Designing a minibinder against Cmr5

The binder covered a largely helical surface of Cmr5, a protein of type III-B CRISPR systems, here from Desulfobacteria. This surface combined nonpolar methionine, proline, alanine and leucine side chains with polar amides and charged groups. All structures were generated by a model, and every effect on binding was computed from them rather than measured.

Target sequence: MKTLAQRRSEFVLDQLRTVRGNHTEFEKLTMGLPAMILQNGLGHTLAFLLAKAGNEPNDRHRAAFNIIAGWLREQQVLSEITPAPVMRALSSMDQGKYLTGQREALKVLEWVKRYAKAGLFA

Starting binder, 90 residues: MNELGREYLRELLFSEGFNPKKKAKDIRKKIKKLGKKSGLDKEKVEYYLKKMEKAKTKEEGFKYFVRLMKYIIAVNPDAFIDVFNDVVLP

Predicted starting complex, target first:
Amino acid sequence: MKTLAQRRSEFVLDQLRTVRGNHTEFEKLTMGLPAMILQNGLGHTLAFLLAKAGNEPNDRHRAAFNIIAGWLREQQVLSEITPAPVMRALSSMDQGKYLTGQREALKVLEWVKRYAKAGLFA
Amino acid sequence: MNELGREYLRELLFSEGFNPKKKAKDIRKKIKKLGKKSGLDKEKVEYYLKKMEKAKTKEEGFKYFVRLMKYIIAVNPDAFIDVFNDVVLP
């Protein structure tokens, strides 16, 4: 049985293989996300990513959103990763579940920073 | 920074053996590198750093660390990102 840290690491490696476009800009974006969550909260940060991505499915902000939401679905904090349902769920979930989601988002972003700095895309 | 972030920071720092004096030294170096264009008031930053250095317990040191982070966030969010990435989660 894998530890939670091993599962976070494996999930991030798999997700980084799907990141399109400028990897340096993705790295810069994701380095700022933990601080944004600490400053403004998980919901604000996810909304920011969706707003910046617009209708561009390959945009680095959408890739970051997908990594966070995807991990939270793996941890059963979210039931899906489609933007509107995700934002609706965050608005209505109890405080304990929201706290778990925010903590897990921060923990998975630690691995994103590590592996993006190491250049472990594709 | 909200109370949720405070708990995350406590767990992150304490799991690696939080030393307020050492952390204050690292923060001081990073803020010097950011320079005057960061907009941070040197006297306010130094006040918090000295409180961290003089703290009698890890908990007291963490209290002033959080207050310093909240000050930096309020003045310059980009500076907070730099300090966080270089000193808190290197």

At the start, the binder's first helix placed Leu4 against target Leu99, Tyr8 near target Leu38 and Glu110, and Glu11 in a salt bridge with target Arg103. Binder Ile73, Phe80 and Phe84, from the fourth and fifth helices, met the target between Pro34 and Gln39, while the C-terminal loop reached target Met31, Glu110 and Lys113. Each design below made two edits to the binder and was compared with the best design so far.

1. Phe84→Met/Pro90→Asp made a far poorer predicted binder. Phe84, in the fifth helix, had rested against target Pro34 and Leu38, whereas terminal Pro90 only grazed target Lys113. The variant could not be placed reliably, so its contacts were unknown. Exchanging a rigid ring for a flexible chain may have loosened a nonpolar contact, but the new charge at the terminus could also have been responsible.

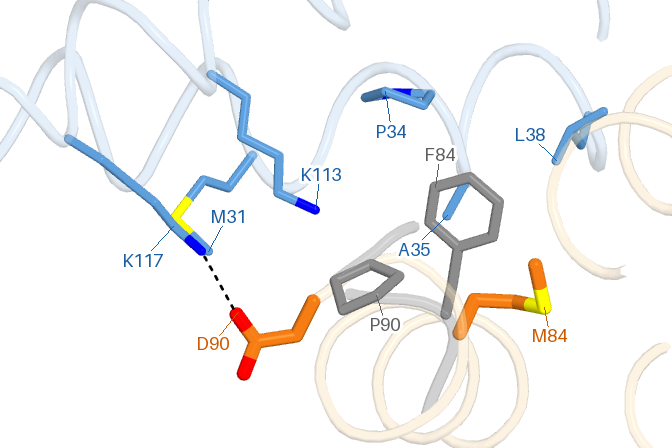
Phe84→Met/Pro90→Asp near target Pro34, Leu38 and Lys113, with old side chains in gray, new ones in orange and target residues in blue. Dashes in these pictures mark polar contacts in a single prediction; the text follows the consensus of the predictions, so the two can differ.

2. Tyr8→Trp/Leu89→Val was predicted to impair binding severely. Tyr8 had lain against target Leu38, Leu106, Lys107 and Glu110, hydrogen-bonding to the last. Leu89, in the terminal loop, had also touched target Glu110, and its backbone bonded to Lys113. No dependable pose emerged. Tryptophan lacks tyrosine's hydroxyl and valine has less reach than leucine, so either edit might have spoiled the fit.

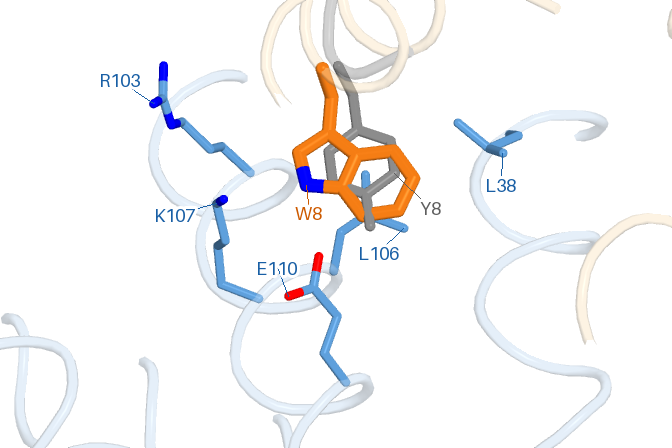
Tyr8→Trp beside target Leu38, Arg103, Leu106, Lys107 and Glu110.

3. With Ile73→Leu/Asn85→Glu, predicted affinity decreased sharply. Ile73 had leaned on target Gln39, and Asn85 had linked the target's Met31 backbone and Lys113 through hydrogen bonds. The model found no convincing arrangement for the variant. Glutamate is longer than asparagine and its charged side chain cannot donate a hydrogen bond, a plausible liability here, although leucine's different branching may have mattered too.

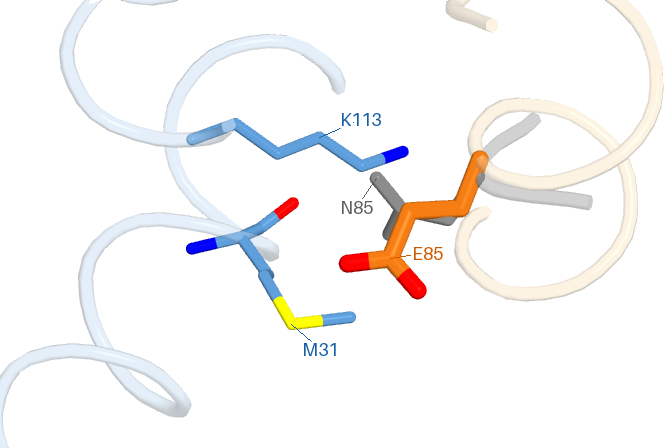
Asn85→Glu near target Met31 and Lys113, with the variant laid onto the earlier design's pose.

4. Tyr48→Ala/Asn85→Phe gave a much poorer predicted binder. Tyr48, in the third helix, had no lasting contact with the target, though removing its ring could have disturbed the binder's own fold. Phenylalanine at 85 replaced the amide that bonded to target Met31 and Lys113 with a bulky nonpolar group. The pose was too uncertain to distinguish these explanations.

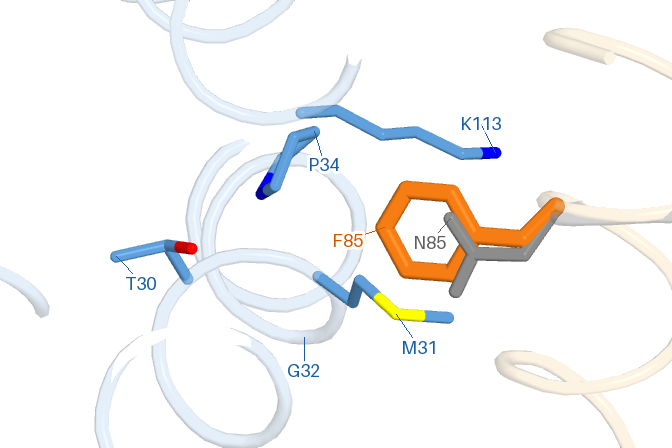
Asn85→Phe near target Met31, Gly32, Pro34 and Lys113, overlaid on the earlier design's pose.

5. Predicted affinity decreased steeply with Leu4→Phe/Leu89→Glu. Leu4 had met target Leu99, and Leu89 had sat against target Glu110. The variant had no trustworthy placement. A glutamate at 89 would bring negative charge close to that acidic target residue, which suggested repulsion, but the larger ring at 4 could not be ruled out.

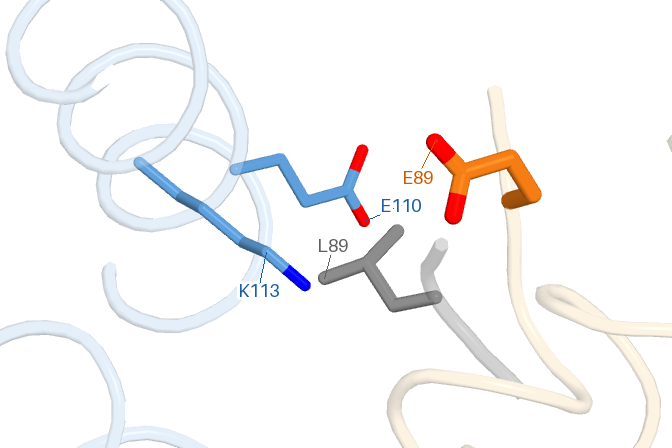
Leu89→Glu near target Glu110 and Lys113, superimposed on the earlier design's pose.

6. Asp82→Glu/Val88→Ile was predicted to improve binding. Each edit added one carbon while preserving the residue's character, acidic at 82 in the fifth helix and branched and nonpolar at 88 in the terminal loop. Neither position touched the target consistently before or after, so the contacts did not explain the gain. Both edits were carried forward in the new best design so far.

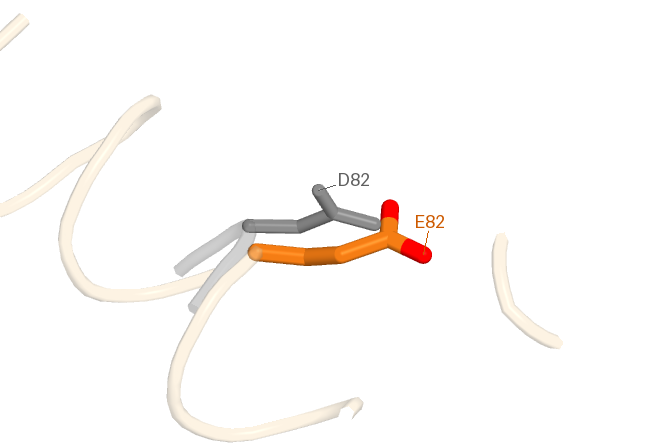
Asp82→Glu, with no target residue close enough to be drawn.

7. Lys70→Arg/Leu89→Trp produced a better predicted binder. Lys70, in the fourth helix, had made no steady contact, and arginine only brushed target Gln39. Trp89 retained leucine's contacts with target Glu110 and Lys113, including the backbone hydrogen bond, and extended to Pro34 and Leu109. Its broad ring plausibly covered this partly nonpolar patch more fully, though the edits were not tested apart. The binder also shifted: Ile73 gained target Met36 and Asn40, and Tyr8 gained Leu38, while the Tyr8 hydrogen bond to target Glu110 and the Glu11 salt bridge to target Arg103 disappeared. Both edits were kept.

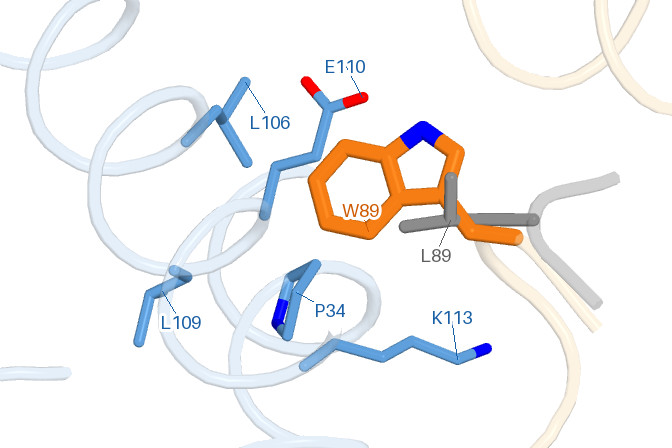
Leu89→Trp among target Pro34, Leu106, Leu109, Glu110 and Lys113.

8. Gly5→Ala/Asn19→Asp was predicted to impair binding greatly. Alanine's methyl group turned a glancing contact between the first helix and target Leu38 into a firm one, while position 19 stayed off the interface. The binder moved, recovering its polar links to target Glu110 and Arg103 but pulling Ile73 from target Met36 and Asn40, and Pro77 from target Phe48. The methyl may have acted as a wedge, although an effect of the new aspartate remained possible. The best design so far was unchanged.

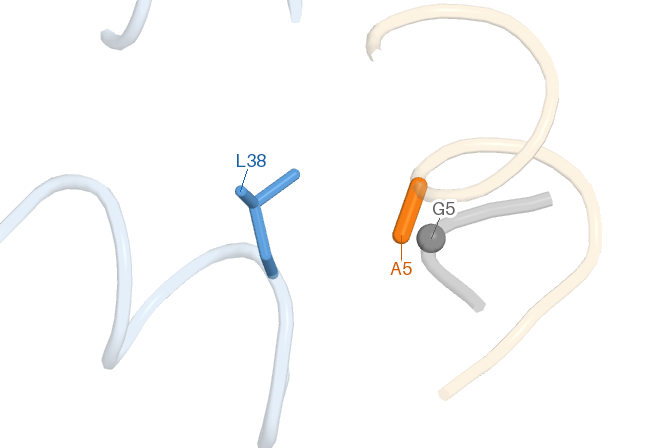
Gly5→Ala next to target Leu38.

9. Ile81→Leu/Glu82→Phe yielded a far poorer predicted binder. In the best design so far, Ile81 nestled among target Lys28, Leu29, Gly32 and Met36, and Glu82 now formed a salt bridge with target Lys28, despite lying near the like-charged Glu25. The variant could not be positioned with confidence. It both reshaped a nonpolar contact and removed a charge pair, and either could have been costly.

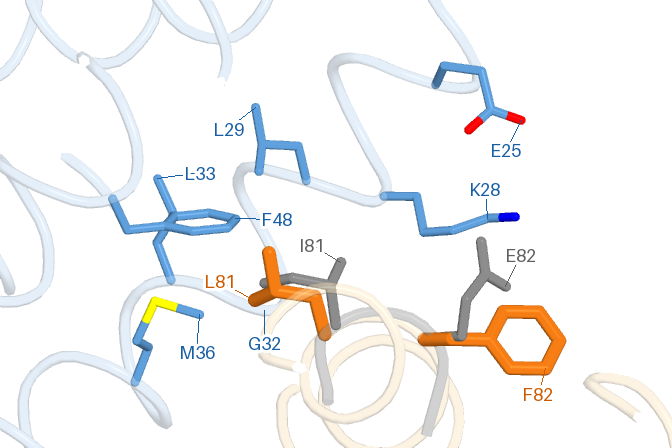
Ile81→Leu/Glu82→Phe near target Glu25, Lys28, Leu29, Gly32 and Met36, laid onto the earlier design's pose.

10. Leu4→Val/Lys42→Ser left predicted affinity about the same. Leu4 by now only skimmed target Leu99, and the shorter valine lost steady contact altogether. Position 42, in the third helix, stayed clear of the target with either side chain. The light touch on target Leu99 therefore seemed to matter little in this pose. The pair was not adopted.

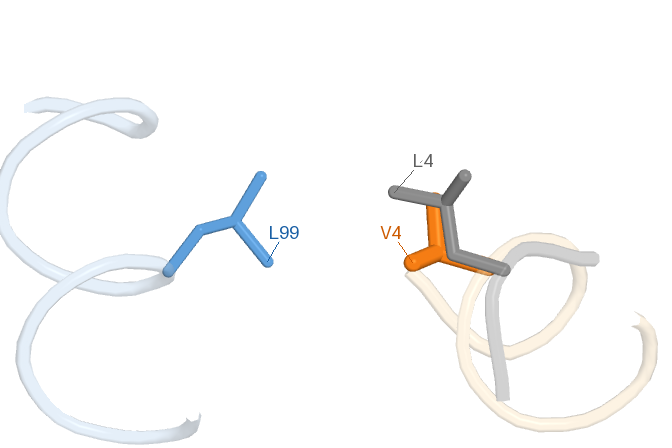
Leu4→Val near target Leu99.

11. For Asn85→Glu/Trp89→Leu, predicted affinity decreased drastically. Asn85 had been resting against target Lys28 and Met31, and Trp89 had spanned target Pro34, Leu109, Glu110 and Lys113. No reliable pose was obtained. Leucine at 89 had supported a defined pose in earlier designs, whereas glutamate at 85 had also accompanied a lost pose in design 3. That cast suspicion on the glutamate, though giving up the tryptophan ring may have added to the damage.

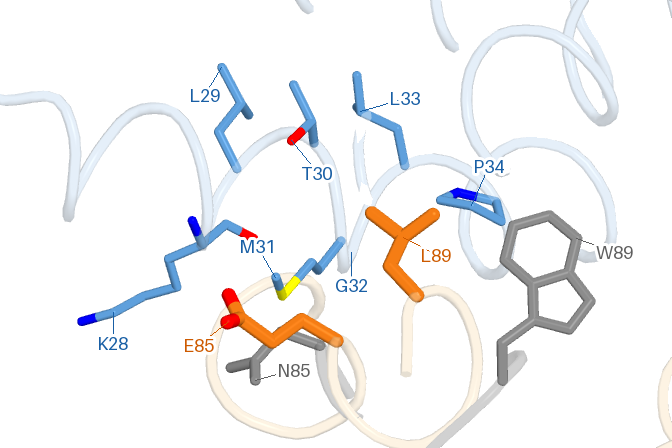
Trp89→Leu/Asn85→Glu beside the target stretch from Lys28 to Pro34, overlaid on the earlier design's pose.

12. Tyr8→Ala/Glu82→Asp was a poorer predicted binder. Alanine scarcely reached target Leu38, against which the tyrosine had lain. Asp82 preserved the salt bridge to target Lys28 and was no longer close to Glu25, but lacked glutamate's close packing against the lysine. Both edits shortened side chains and reduced contact, so the loss could have come from either.

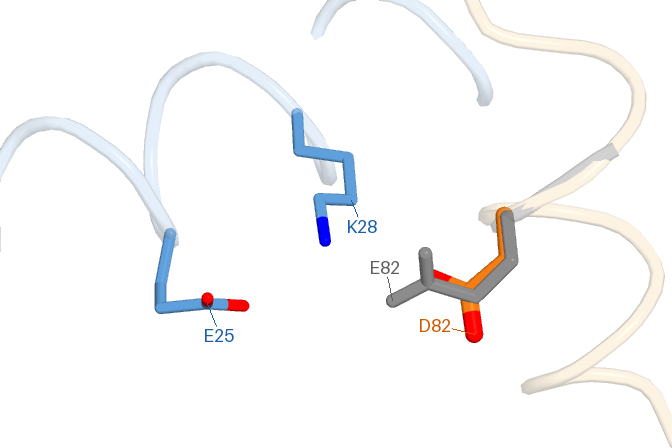
Glu82→Asp near target Glu25 and Lys28.

13. Tyr8→Ser/Pro77→Ile was predicted to impair binding heavily. Tyr8 had covered target Leu38, and Pro77, in the fifth helix, had lain against the ring of target Phe48. The variant's placement was uncertain. Serine offers little surface to a leucine, and isoleucine lacks proline's compact ring and backbone restraint, so both ends of the nonpolar contact may have suffered.

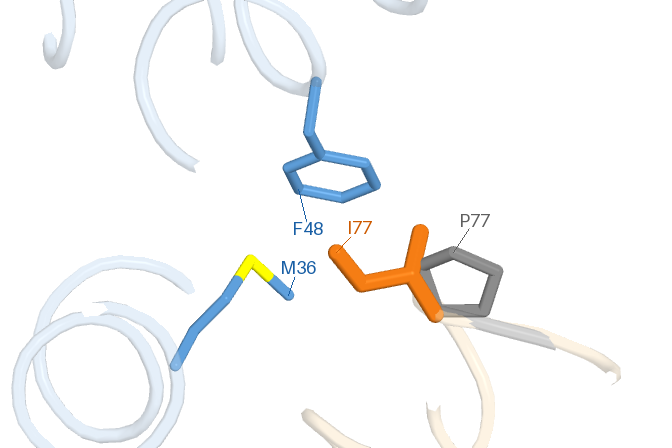
Pro77→Ile near target Met36 and Phe48, superimposed on the earlier design's pose.

14. Predicted affinity decreased with Glu82→Leu/Pro90→Tyr. Leu82 still touched target Lys28 and removed the like-charge pairing with Glu25, but could not form the salt bridge. Binder Ile81 and Asn85 also lost hold of that lysine, while Phe80 gained target Gln39 and Ile81 gained Leu33. Tyr90 merely grazed target Lys113, where proline had grazed both Lys113 and Lys117. The acid's attraction to Lys28 may have outweighed its repulsion from Glu25, though the terminal edit clouded that inference.

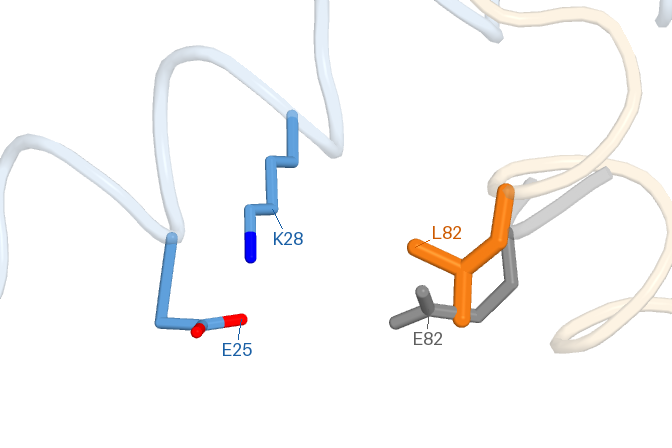
Glu82→Leu beside target Glu25 and Lys28.

15. Arg70→Gln/Ile73→Leu made a much poorer predicted binder. Gln70 lost arginine's faint contact with target Gln39, and Leu73 met Gln39 in place of isoleucine's partners, Met36 and Asn40. The binder shifted, separating Pro77 from target Phe48, Asp78 from target Lys52 and Phe80 from target Met36. As in design 8, the first helix regained its polar links to target Glu110 and Arg103, which apparently could not make up for losses around Met36 and Phe48.

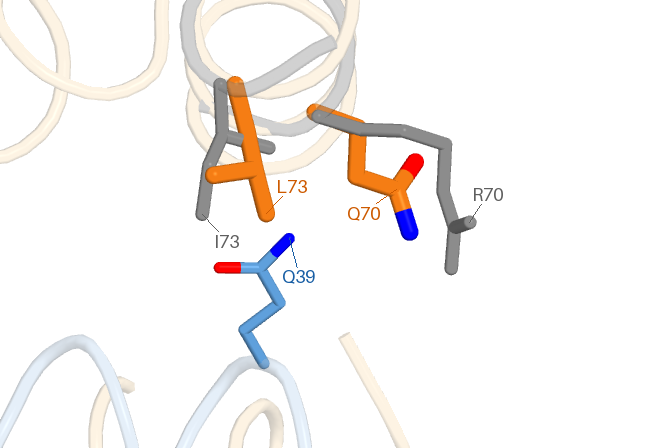
Ile73→Leu/Arg70→Gln near target Gln39, with the old binder laid onto the new pose.

16. With Leu9→Met/Lys42→Ser, predicted affinity increased. Met9, in the first helix, lay against target Leu38 just as leucine had, and position 42 again made no steady contact. The serine had been part of the neutral pair in design 10, which pointed toward methionine without proving its role. Its flexible, unbranched chain may have fitted the target leucine more comfortably, but no new contact accounted for the gain. Both edits joined the best design so far.

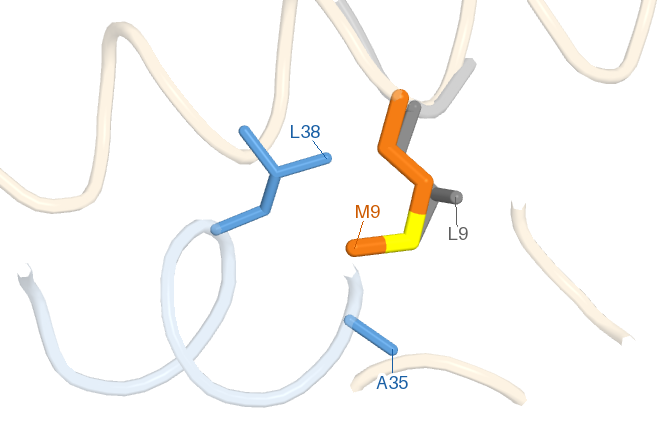
Leu9→Met beside target Ala35 and Leu38.

17. Glu7→Ala/Ile81→Leu was predicted to impair binding. Position 7, in the first helix, did not engage the target in either form. Leu81 kept isoleucine's contacts with target Gly32, Met36 and Phe48 and added Leu33, but left Lys28 and Leu29. Binder Glu82 and Asn85 also ceased to nestle against target Lys28. Since the two side chains are the same size, the position of the branch seemed to matter, assuming the edit at 7 had little effect.

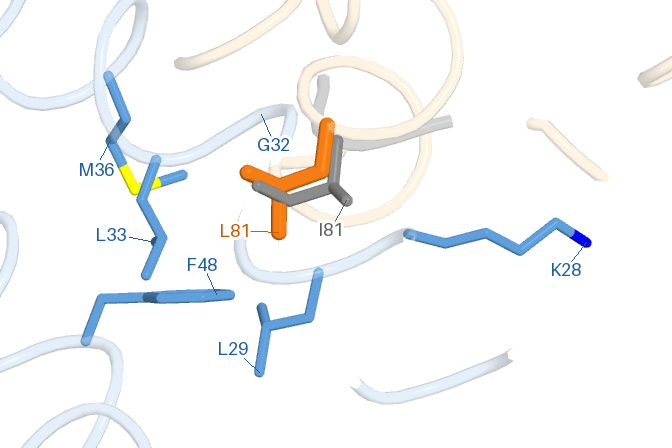
Ile81→Leu among target Lys28, Leu29, Gly32, Leu33, Met36 and Phe48.

18. Val66→Asn/Ile81→Ala gave a far poorer predicted binder. Asn66, in the fourth helix, hydrogen-bonded to target Gln39, which valine had only brushed, and binder Arg6 gained hydrogen bonds to the nearby target backbone. Ala81, however, reached only target Leu29 and Gly32, giving up Lys28, Met36 and Phe48. Binder Leu4 also left target Leu99, and Asn85 left Lys28. The added polar bonds probably could not repay the lost nonpolar packing, although asparagine may have carried a cost of its own.

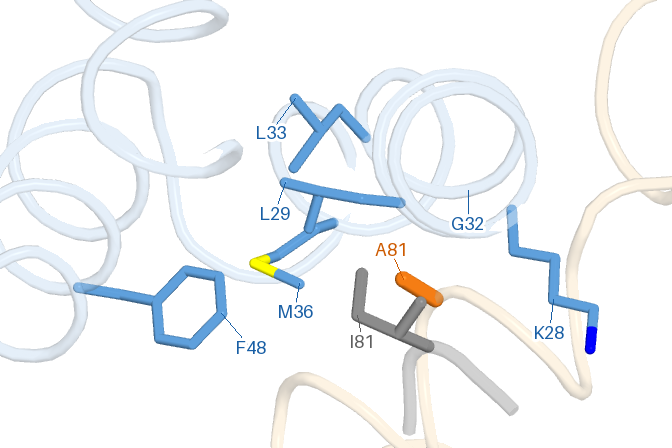
Ile81→Ala among target Lys28, Leu29, Gly32, Leu33, Met36 and Phe48.

Design 16 was the best overall. It carried Leu9→Met/Lys42→Ser/Lys70→Arg/Asp82→Glu/Val88→Ile/Leu89→Trp and was a far better predicted binder than the start, with a confidently modelled interface.

Final binder: MNELGREYMRELLFSEGFNPKKKAKDIRKKIKKLGKKSGLDSEKVEYYLKKMEKAKTKEEGFKYFVRLMRYIIAVNPDAFIEVFNDVIWP

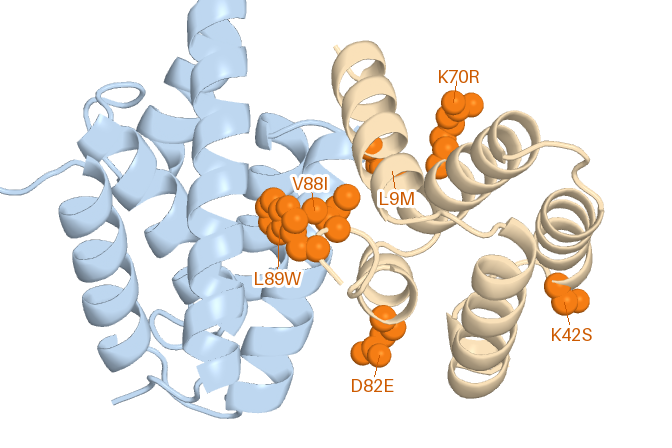
The whole final complex, with the target in pale blue, the binder in pale orange and side chains that differ from the start as orange spheres.

The predictions favored close nonpolar coverage of the target from Lys28 to Asn40, extending to Phe48, although paired edits left each residue's share uncertain. On the binder, this meant branched Ile81 over target Leu29, Gly32, Met36 and Phe48, with Ile73 and aromatic Phe80 at target Met36 and compact Pro77 at target Phe48. Target Leu38 was best served by binder Tyr8, Met9 and Ile88, with glycine left at 5. A large aromatic residue at binder position 89 was favored for spanning target Pro34, Leu106, Leu109, Glu110 and Lys113.

Around this core, the predictions favored acidic Glu82 and Asp78 opposite target Lys28 and Lys52, a small neutral amide at binder position 85, and backbone hydrogen bonds from the binder's tail to target Lys113. They argued against leucine at binder positions 73 or 81, small residues at 8 or 81, nonpolar residues at 82, glutamate or phenylalanine at 85, and valine or glutamate at 89. Above all, they disfavored gaining polar bonds at the expense of packing around target Met36 and Phe48.